Mutations in a nanobody against a Chloroflexota carrier domain

The target is a carrier domain-containing protein from Chloroflexota, possibly a single domain of it, with the sequence: MPSQIDQPLVEEIQALLADAMKVPIEMVTADLTFGDLPQWDSLGHMEILMRLEEKYGVEVNAETIARLVSIPEILQFLKENEHE

Its binding site spans helices and neighboring loops and combines hydrophobic side chains with several acidic ones. The starting nanobody is: DVQLVESGGGSVQAGGSLRLSCAASGKLDSNFVRGWFRQAPGKEREGVAAGRASSPTTYYADSVKGRFTVSLDNAENTVYLQMNSLKPEDTALYYCAAFSLLRIGPYPVELYLYWGQGTQVTVSS

Predicted structure:
């Protein structure tokens, strides 16, 4: 579960995911994981990753494709890489 | 084992067009995402376009929207990138990629990811 301090960033990530998947924000729960929605399949995942690349500078590679499969993992990755 | 081979790169003047092809030699079902990435000298690799044969949905980076079109020929196991209105900023090594991400059980994911060797596109002003 993300902490209260992270809530604004979690809300940004939820909005990005909802827009990428074209689903109502209510369907993007904090524990949502790849495959939980039919819209979060491999193609939806590529769109999410490309949006993360554009917004946060996330590199799309084997590590990020396999790791960034949930909101907590995305959050943790962004926190680890926020100080470039 | 799958191999991806790009072709169609070359040199063109600004405003010109090129069509890249990426043929796959192995077992890629219609659910594999097929996409294009590029890397300009001194820059990180960036995603350009992606699609899947089983879906009409495609995704493009903002920098190429309206100029580039990805298409797939499932029968020939080939993905194309039609690049129109080319700019010097499009100069890069273009890689095709194919991936499928599978959820096995509650948490582990299985990634199948293949990259081509790249084809150079050079756009002169």
């Amino acid at each position: 579960m993300p902490s209260q301090i992270d809530q604004p960033l979690v809300e940004e990530i939820q909005a990005l995911l909802a827009d990428a998947m074209k689903v109502p924000i209510e369907m993007v729960t904090a524990d949502l994981t790849f495959g939980d929605l039919p819209q979060w399949d491999s193609l939806g995942h590529m769109e999410i990753l490309m949006r993360l690349e554009e917004k946060y500078g996330v590199e799309v590679n084997a590590e990020t494709i396999a790791r960034l499969v949930s909101i907590p993992e995305i959050l943790q990755f962004l926190k680890e890489n926020e100080h470039e | 084992d799958v191999q991806l081979v790009e072709s169609g790169g070359g040199s063109v003047q600004a405003g010109g067009s090129l069509r890249l092809s990426c043929a796959a030699s192995g077992k890629l079902d219609s659910n594999f995402v097929r996409g294009w990435f590029r890397q300009a000298p001194g820059k990180e690799r960036e995603g350009v376009a992606a699609g899947r044969a089983s879906s009409p949905t495609t995704y493009y980076a903002d920098s190429v929207k309206g100029r580039f079109t990805v298409s797939l020929d499932n029968a020939e196991n080939t993905v194309y990138l039609q690049m129109n209105s080319l700019k010097p900023e499009d100069t890069a090594l273009y890689y095709c990629a194919a991936f499928s991400l599978l959820r096995i059980g509650p948490y582990p994911v299985e990634l199948y990811l293949y990259w081509g060797q790249g084809t150079q596109v050079t756009v002169s002003s």

Residues are numbered sequentially along each chain rather than by an antibody scheme. All structures and binding outcomes here come from computation, and none from measurement. Each mutant is compared with the baseline, the best design up to that point.

The first mutant carries L111Y in CDR3, where the binder's Leu111 rests against Ala62, Ile65 and Ala66 on a target helix. It scores below the baseline. Tyrosine reaches the same residues, so the cost may lie in fitting a larger, more polar ring onto this aliphatic surface.

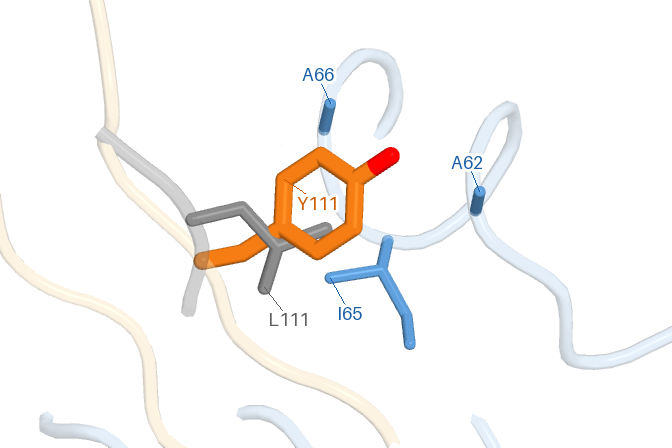
L111Y, with the old side chain in gray, the new one in orange and target residues Ala62, Ile65 and Ala66 in blue. Each close-up shows one of several predicted models, with close polar atoms joined by dashes; the discussion ignores those that don't recur across predictions.

L111F replaces the same helix-facing leucine with a ring that lacks the hydroxyl. This mutation is also expected to hurt. Phe111 loses target Ala66, and the binder's Arg103 gives up its hydrogen bond to the target's Phe34 backbone and its salt bridge with Asp36, while gaining contact with Val69. Ring shape therefore seems a problem even without the hydroxyl.

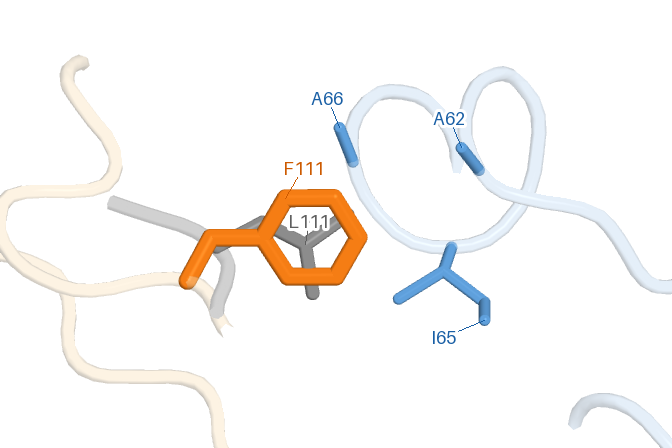
L111F beside target Ala62, Ile65 and Ala66.

S100G removes the side chain of CDR3 Ser100, which only grazes target Ser42. The mutant scores below the baseline and cannot be placed reliably on the target. Glycine may make the loop too flexible to position its neighbors.

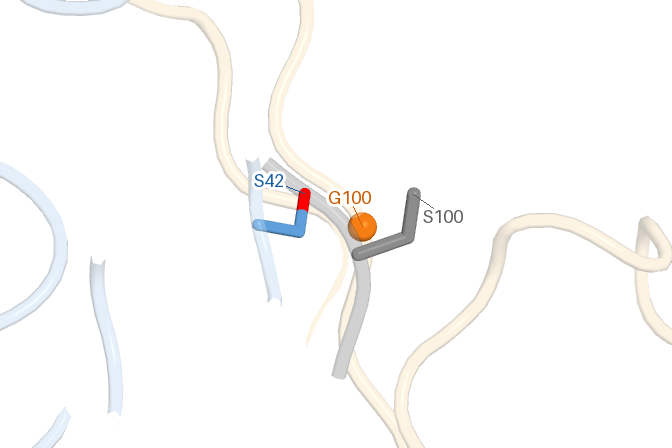
S100G beside target Ser42.

F99L shrinks CDR3 Phe99, which lies against target Ser42, Met46 and Ile65. The change is expected to hurt. Leucine keeps Met46 and Ile65 but loses Ser42, suggesting that it fills this space less completely than the ring.

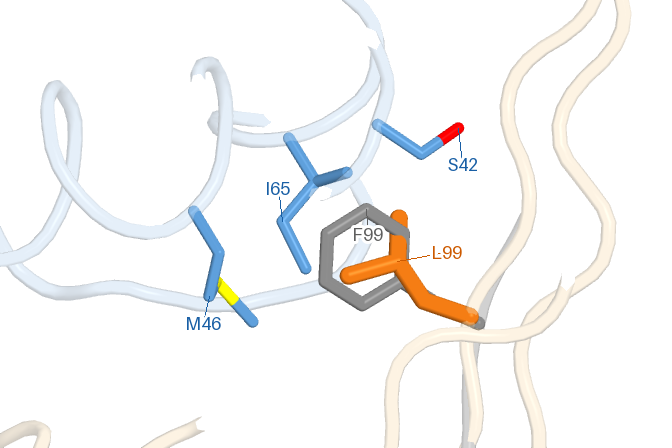
F99L with target Ser42, Met46 and Ile65.

F99N puts a small amide where the same phenylalanine meets Ser42, Met46 and Ile65. It scores far below the baseline, and no dependable bound structure emerges. Losing hydrophobic character as well as size probably explains why it fares worse than leucine.

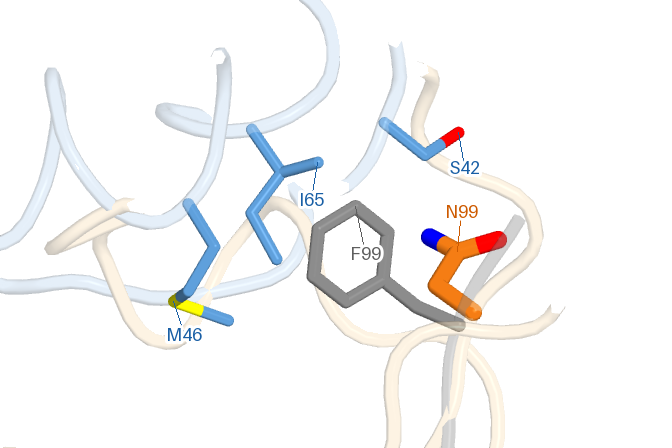
F99N laid onto the baseline's pose, with target Ser42, Met46 and Ile65.

S100R introduces a long, positive side chain in place of the serine that skims target Ser42. The mutant scores about level with the baseline and is not adopted. Arg100 makes equally marginal contact, so the position appears to accept bulk without profiting from it.

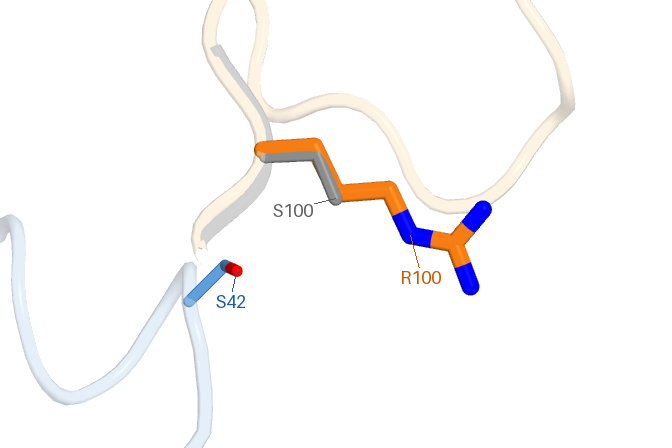
S100R beside target Ser42.

L101E alters CDR3 Leu101, which contacts target Phe34 and His45 and forms a backbone hydrogen bond to Ser42. It is expected to hurt greatly, and the binding geometry becomes uncertain. A carboxylate is probably costly to bury here, especially in an already acidic site.

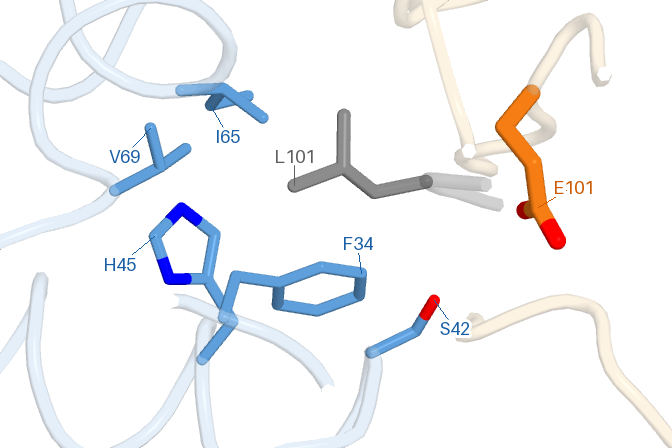
L101E laid onto the baseline's pose, with target Phe34, Ser42, His45, Ile65 and Val69.

L101M exchanges that leucine, next to Phe34 and His45, for an unbranched hydrophobic residue. The result scores below the baseline. Methionine preserves both contacts and the backbone bond, but nearby packing shifts, and the binder's Val109 and Leu111 lose target Ala66 and Ala62, respectively. Leucine may seat the loop better.

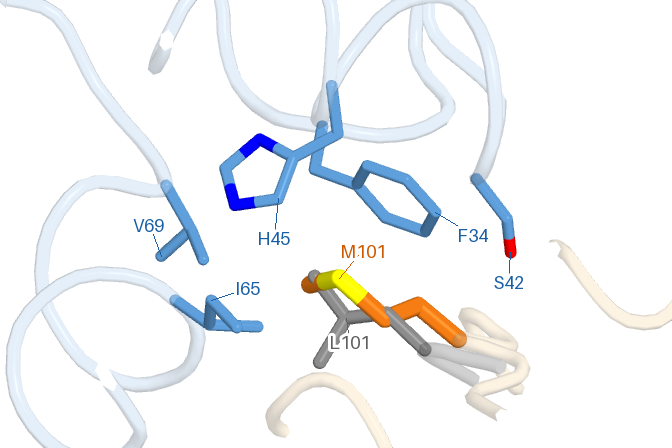
L101M with target Phe34, Ser42, His45, Ile65 and Val69.

L111A trims the leucine that covers target Ala62, Ile65 and Ala66 to a methyl group. This is expected to hurt. Ala111 retains only Ala66 and is presumably too short to cover the patch.

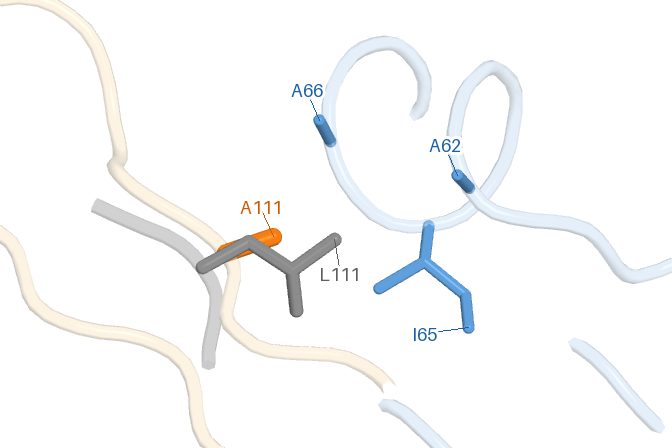
L111A beside target Ala62, Ile65 and Ala66.

R52S replaces CDR2 Arg52, which forms a salt bridge with target Asp41. The mutant scores above the starting design and becomes the baseline. The salt bridge is gone, and Ser52 merely brushes target Leu43. The binder's Tyr59 trades target Met50 for Leu43, which the binder's Thr57 no longer touches. A small residue may let CDR2 settle more comfortably around Leu43, outweighing the lost charge pair.

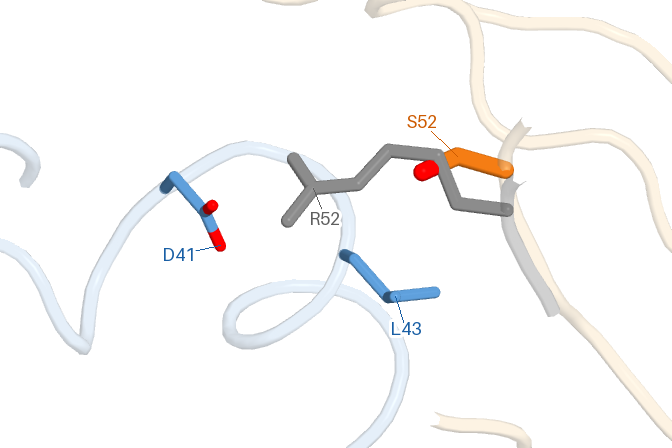
R52S with target Asp41 and Leu43.

G51N, made with R52S in place, adds a side chain to CDR2 Gly51, which has little contact with target Leu43. It scores below the new baseline. Asn51 engages Leu43 no better, and the binder's Tyr59 returns from Leu43 to Met50. The added bulk may undo the rearrangement that accompanies Ser52.

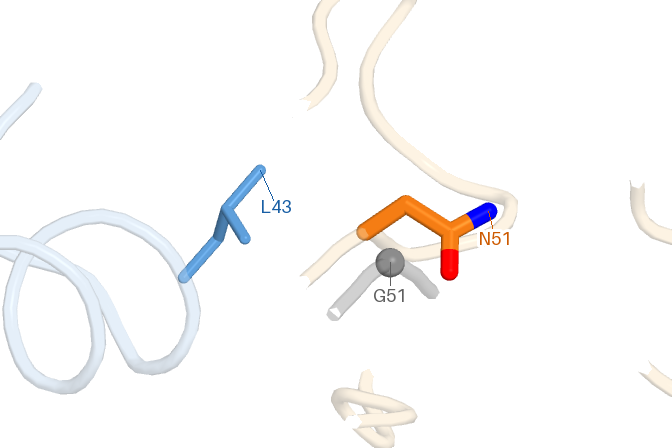
G51N beside target Leu43.

L111Y is now made on the R52S baseline, where Leu111 still meets target Ala62, Ile65 and Ala66. Here it is expected to hurt severely. Tyr111 loses Ile65, and the binder's Tyr59 again switches from Leu43 to Met50. A poorly fitting ring may thus disturb other parts of the interface.

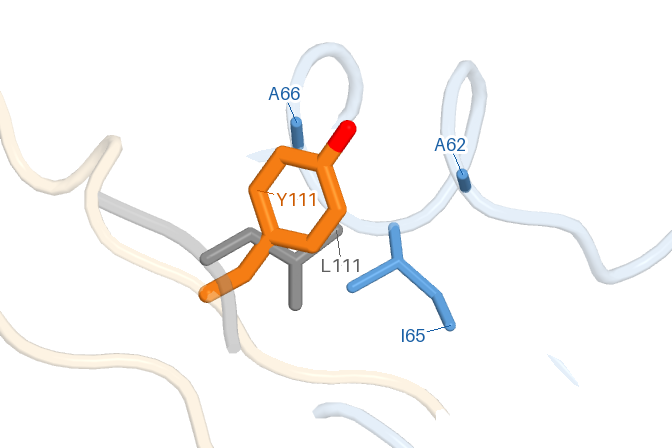
L111Y in the R52S design, with target Ala62, Ile65 and Ala66.

L111I swaps the leucine on that same helical patch for its isomer. The mutant scores far below the baseline. Ile111 holds Ile65 and Ala66 but not Ala62, and the backbone hydrogen bond from the binder's Gly47 to target Glu53 disappears. Since size and hydrophobicity hardly change, branching close to the backbone is the likely cause.

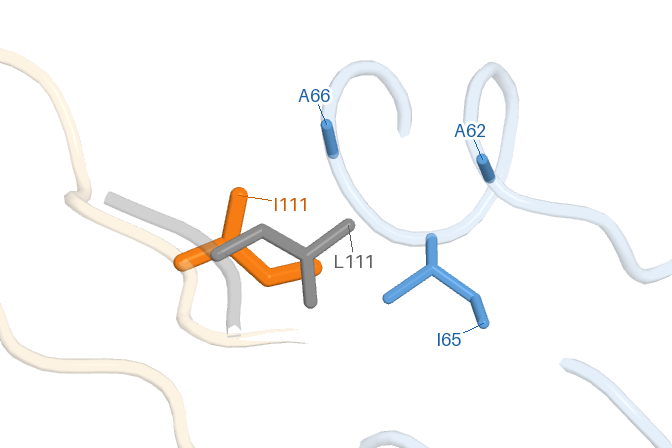
L111I beside target Ala62, Ile65 and Ala66.

S52I enlarges the binder's Ser52, which sits at the edge of contact with target Leu43. The mutation is expected to hurt, so serine stays. Both Ile52 and the binder's Thr57 now lie against Leu43, yet the added contact does not pay off. Together with the arginine result, this suggests that the position prefers a small side chain.

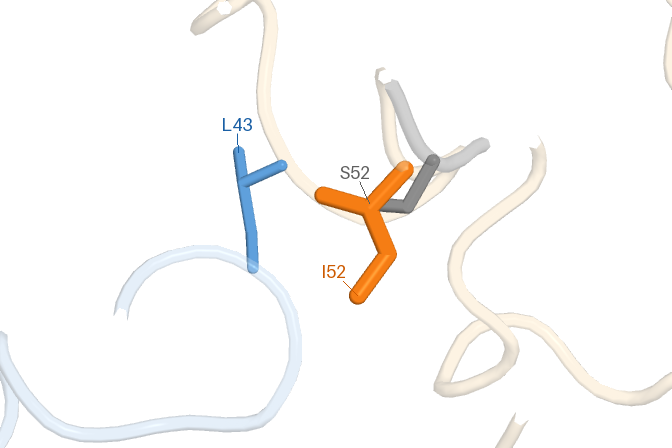
S52I beside target Leu43.

L102I changes CDR3 Leu102, which makes only glancing contact with target Phe34. It scores above the baseline and is carried forward with R52S. Ile102 is just as peripheral to Phe34, and the contacts do not explain the gain.

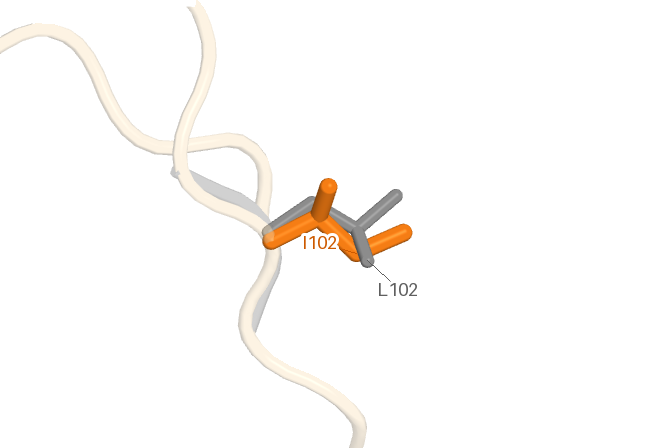
L102I, with no target residue near enough to be drawn.

L111I is tested on the double mutant, in which Leu111 touches target Ala62 and Ile65. Once more it scores far below the baseline. Isoleucine contacts Ile65 and Ala66 and misses Ala62. The binder's Arg45 also loses its hydrogen bond to the target's Val60 backbone, while Phe99 and Val109 lose target Ser42 and Ala66, respectively. The altered branching again appears to unsettle the wider interface.

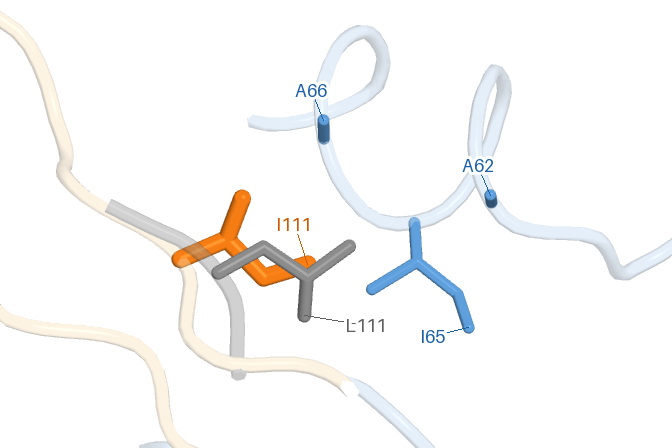
L111I in the R52S and L102I design, with target Ala62, Ile65 and Ala66.

The best design overall combines R52S and L102I. It scores far above the start, and its interface is predicted with confidence. Its sequence is: DVQLVESGGGSVQAGGSLRLSCAASGKLDSNFVRGWFRQAPGKEREGVAAGSASSPTTYYADSVKGRFTVSLDNAENTVYLQMNSLKPEDTALYYCAAFSLIRIGPYPVELYLYWGQGTQVTVSS

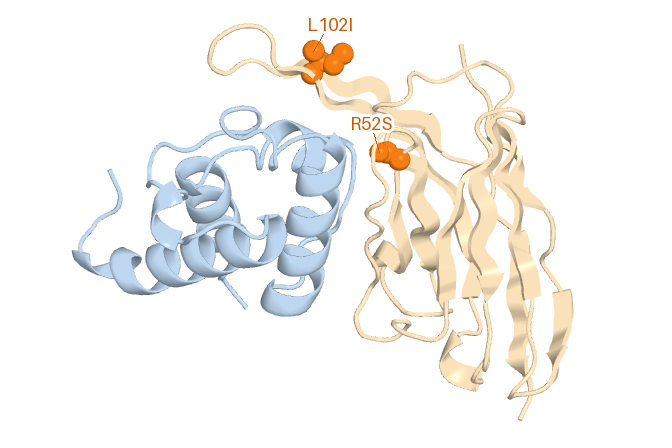
The final complex, with the target in pale blue, the binder in pale orange and the side chains changed by R52S and L102I as orange spheres.

The predictions favor a binder whose CDR3 closely matches the target's hydrophobic surface. Position 99 is best served by phenylalanine against target Ser42, Met46 and Ile65, position 101 by leucine against Phe34 and His45, and position 111 by leucine against Ala62 and Ile65. The binder's Val33, Phe37, Tyr59, Val109 and Leu113 extend this packing, and its Arg103, Arg45, Gly47 and Asp62 add polar contacts, although none of these is tested by mutation. At the periphery, the predictions prefer glycine at 51, serine at 52 and isoleucine at 102. They disfavor glycine at 100, smaller or polar residues at 99, glutamate or methionine at 101, and aromatic, shortened or β-branched side chains at 111. Bulk at 52 is also disfavored, even when it supplies a salt bridge or extra packing.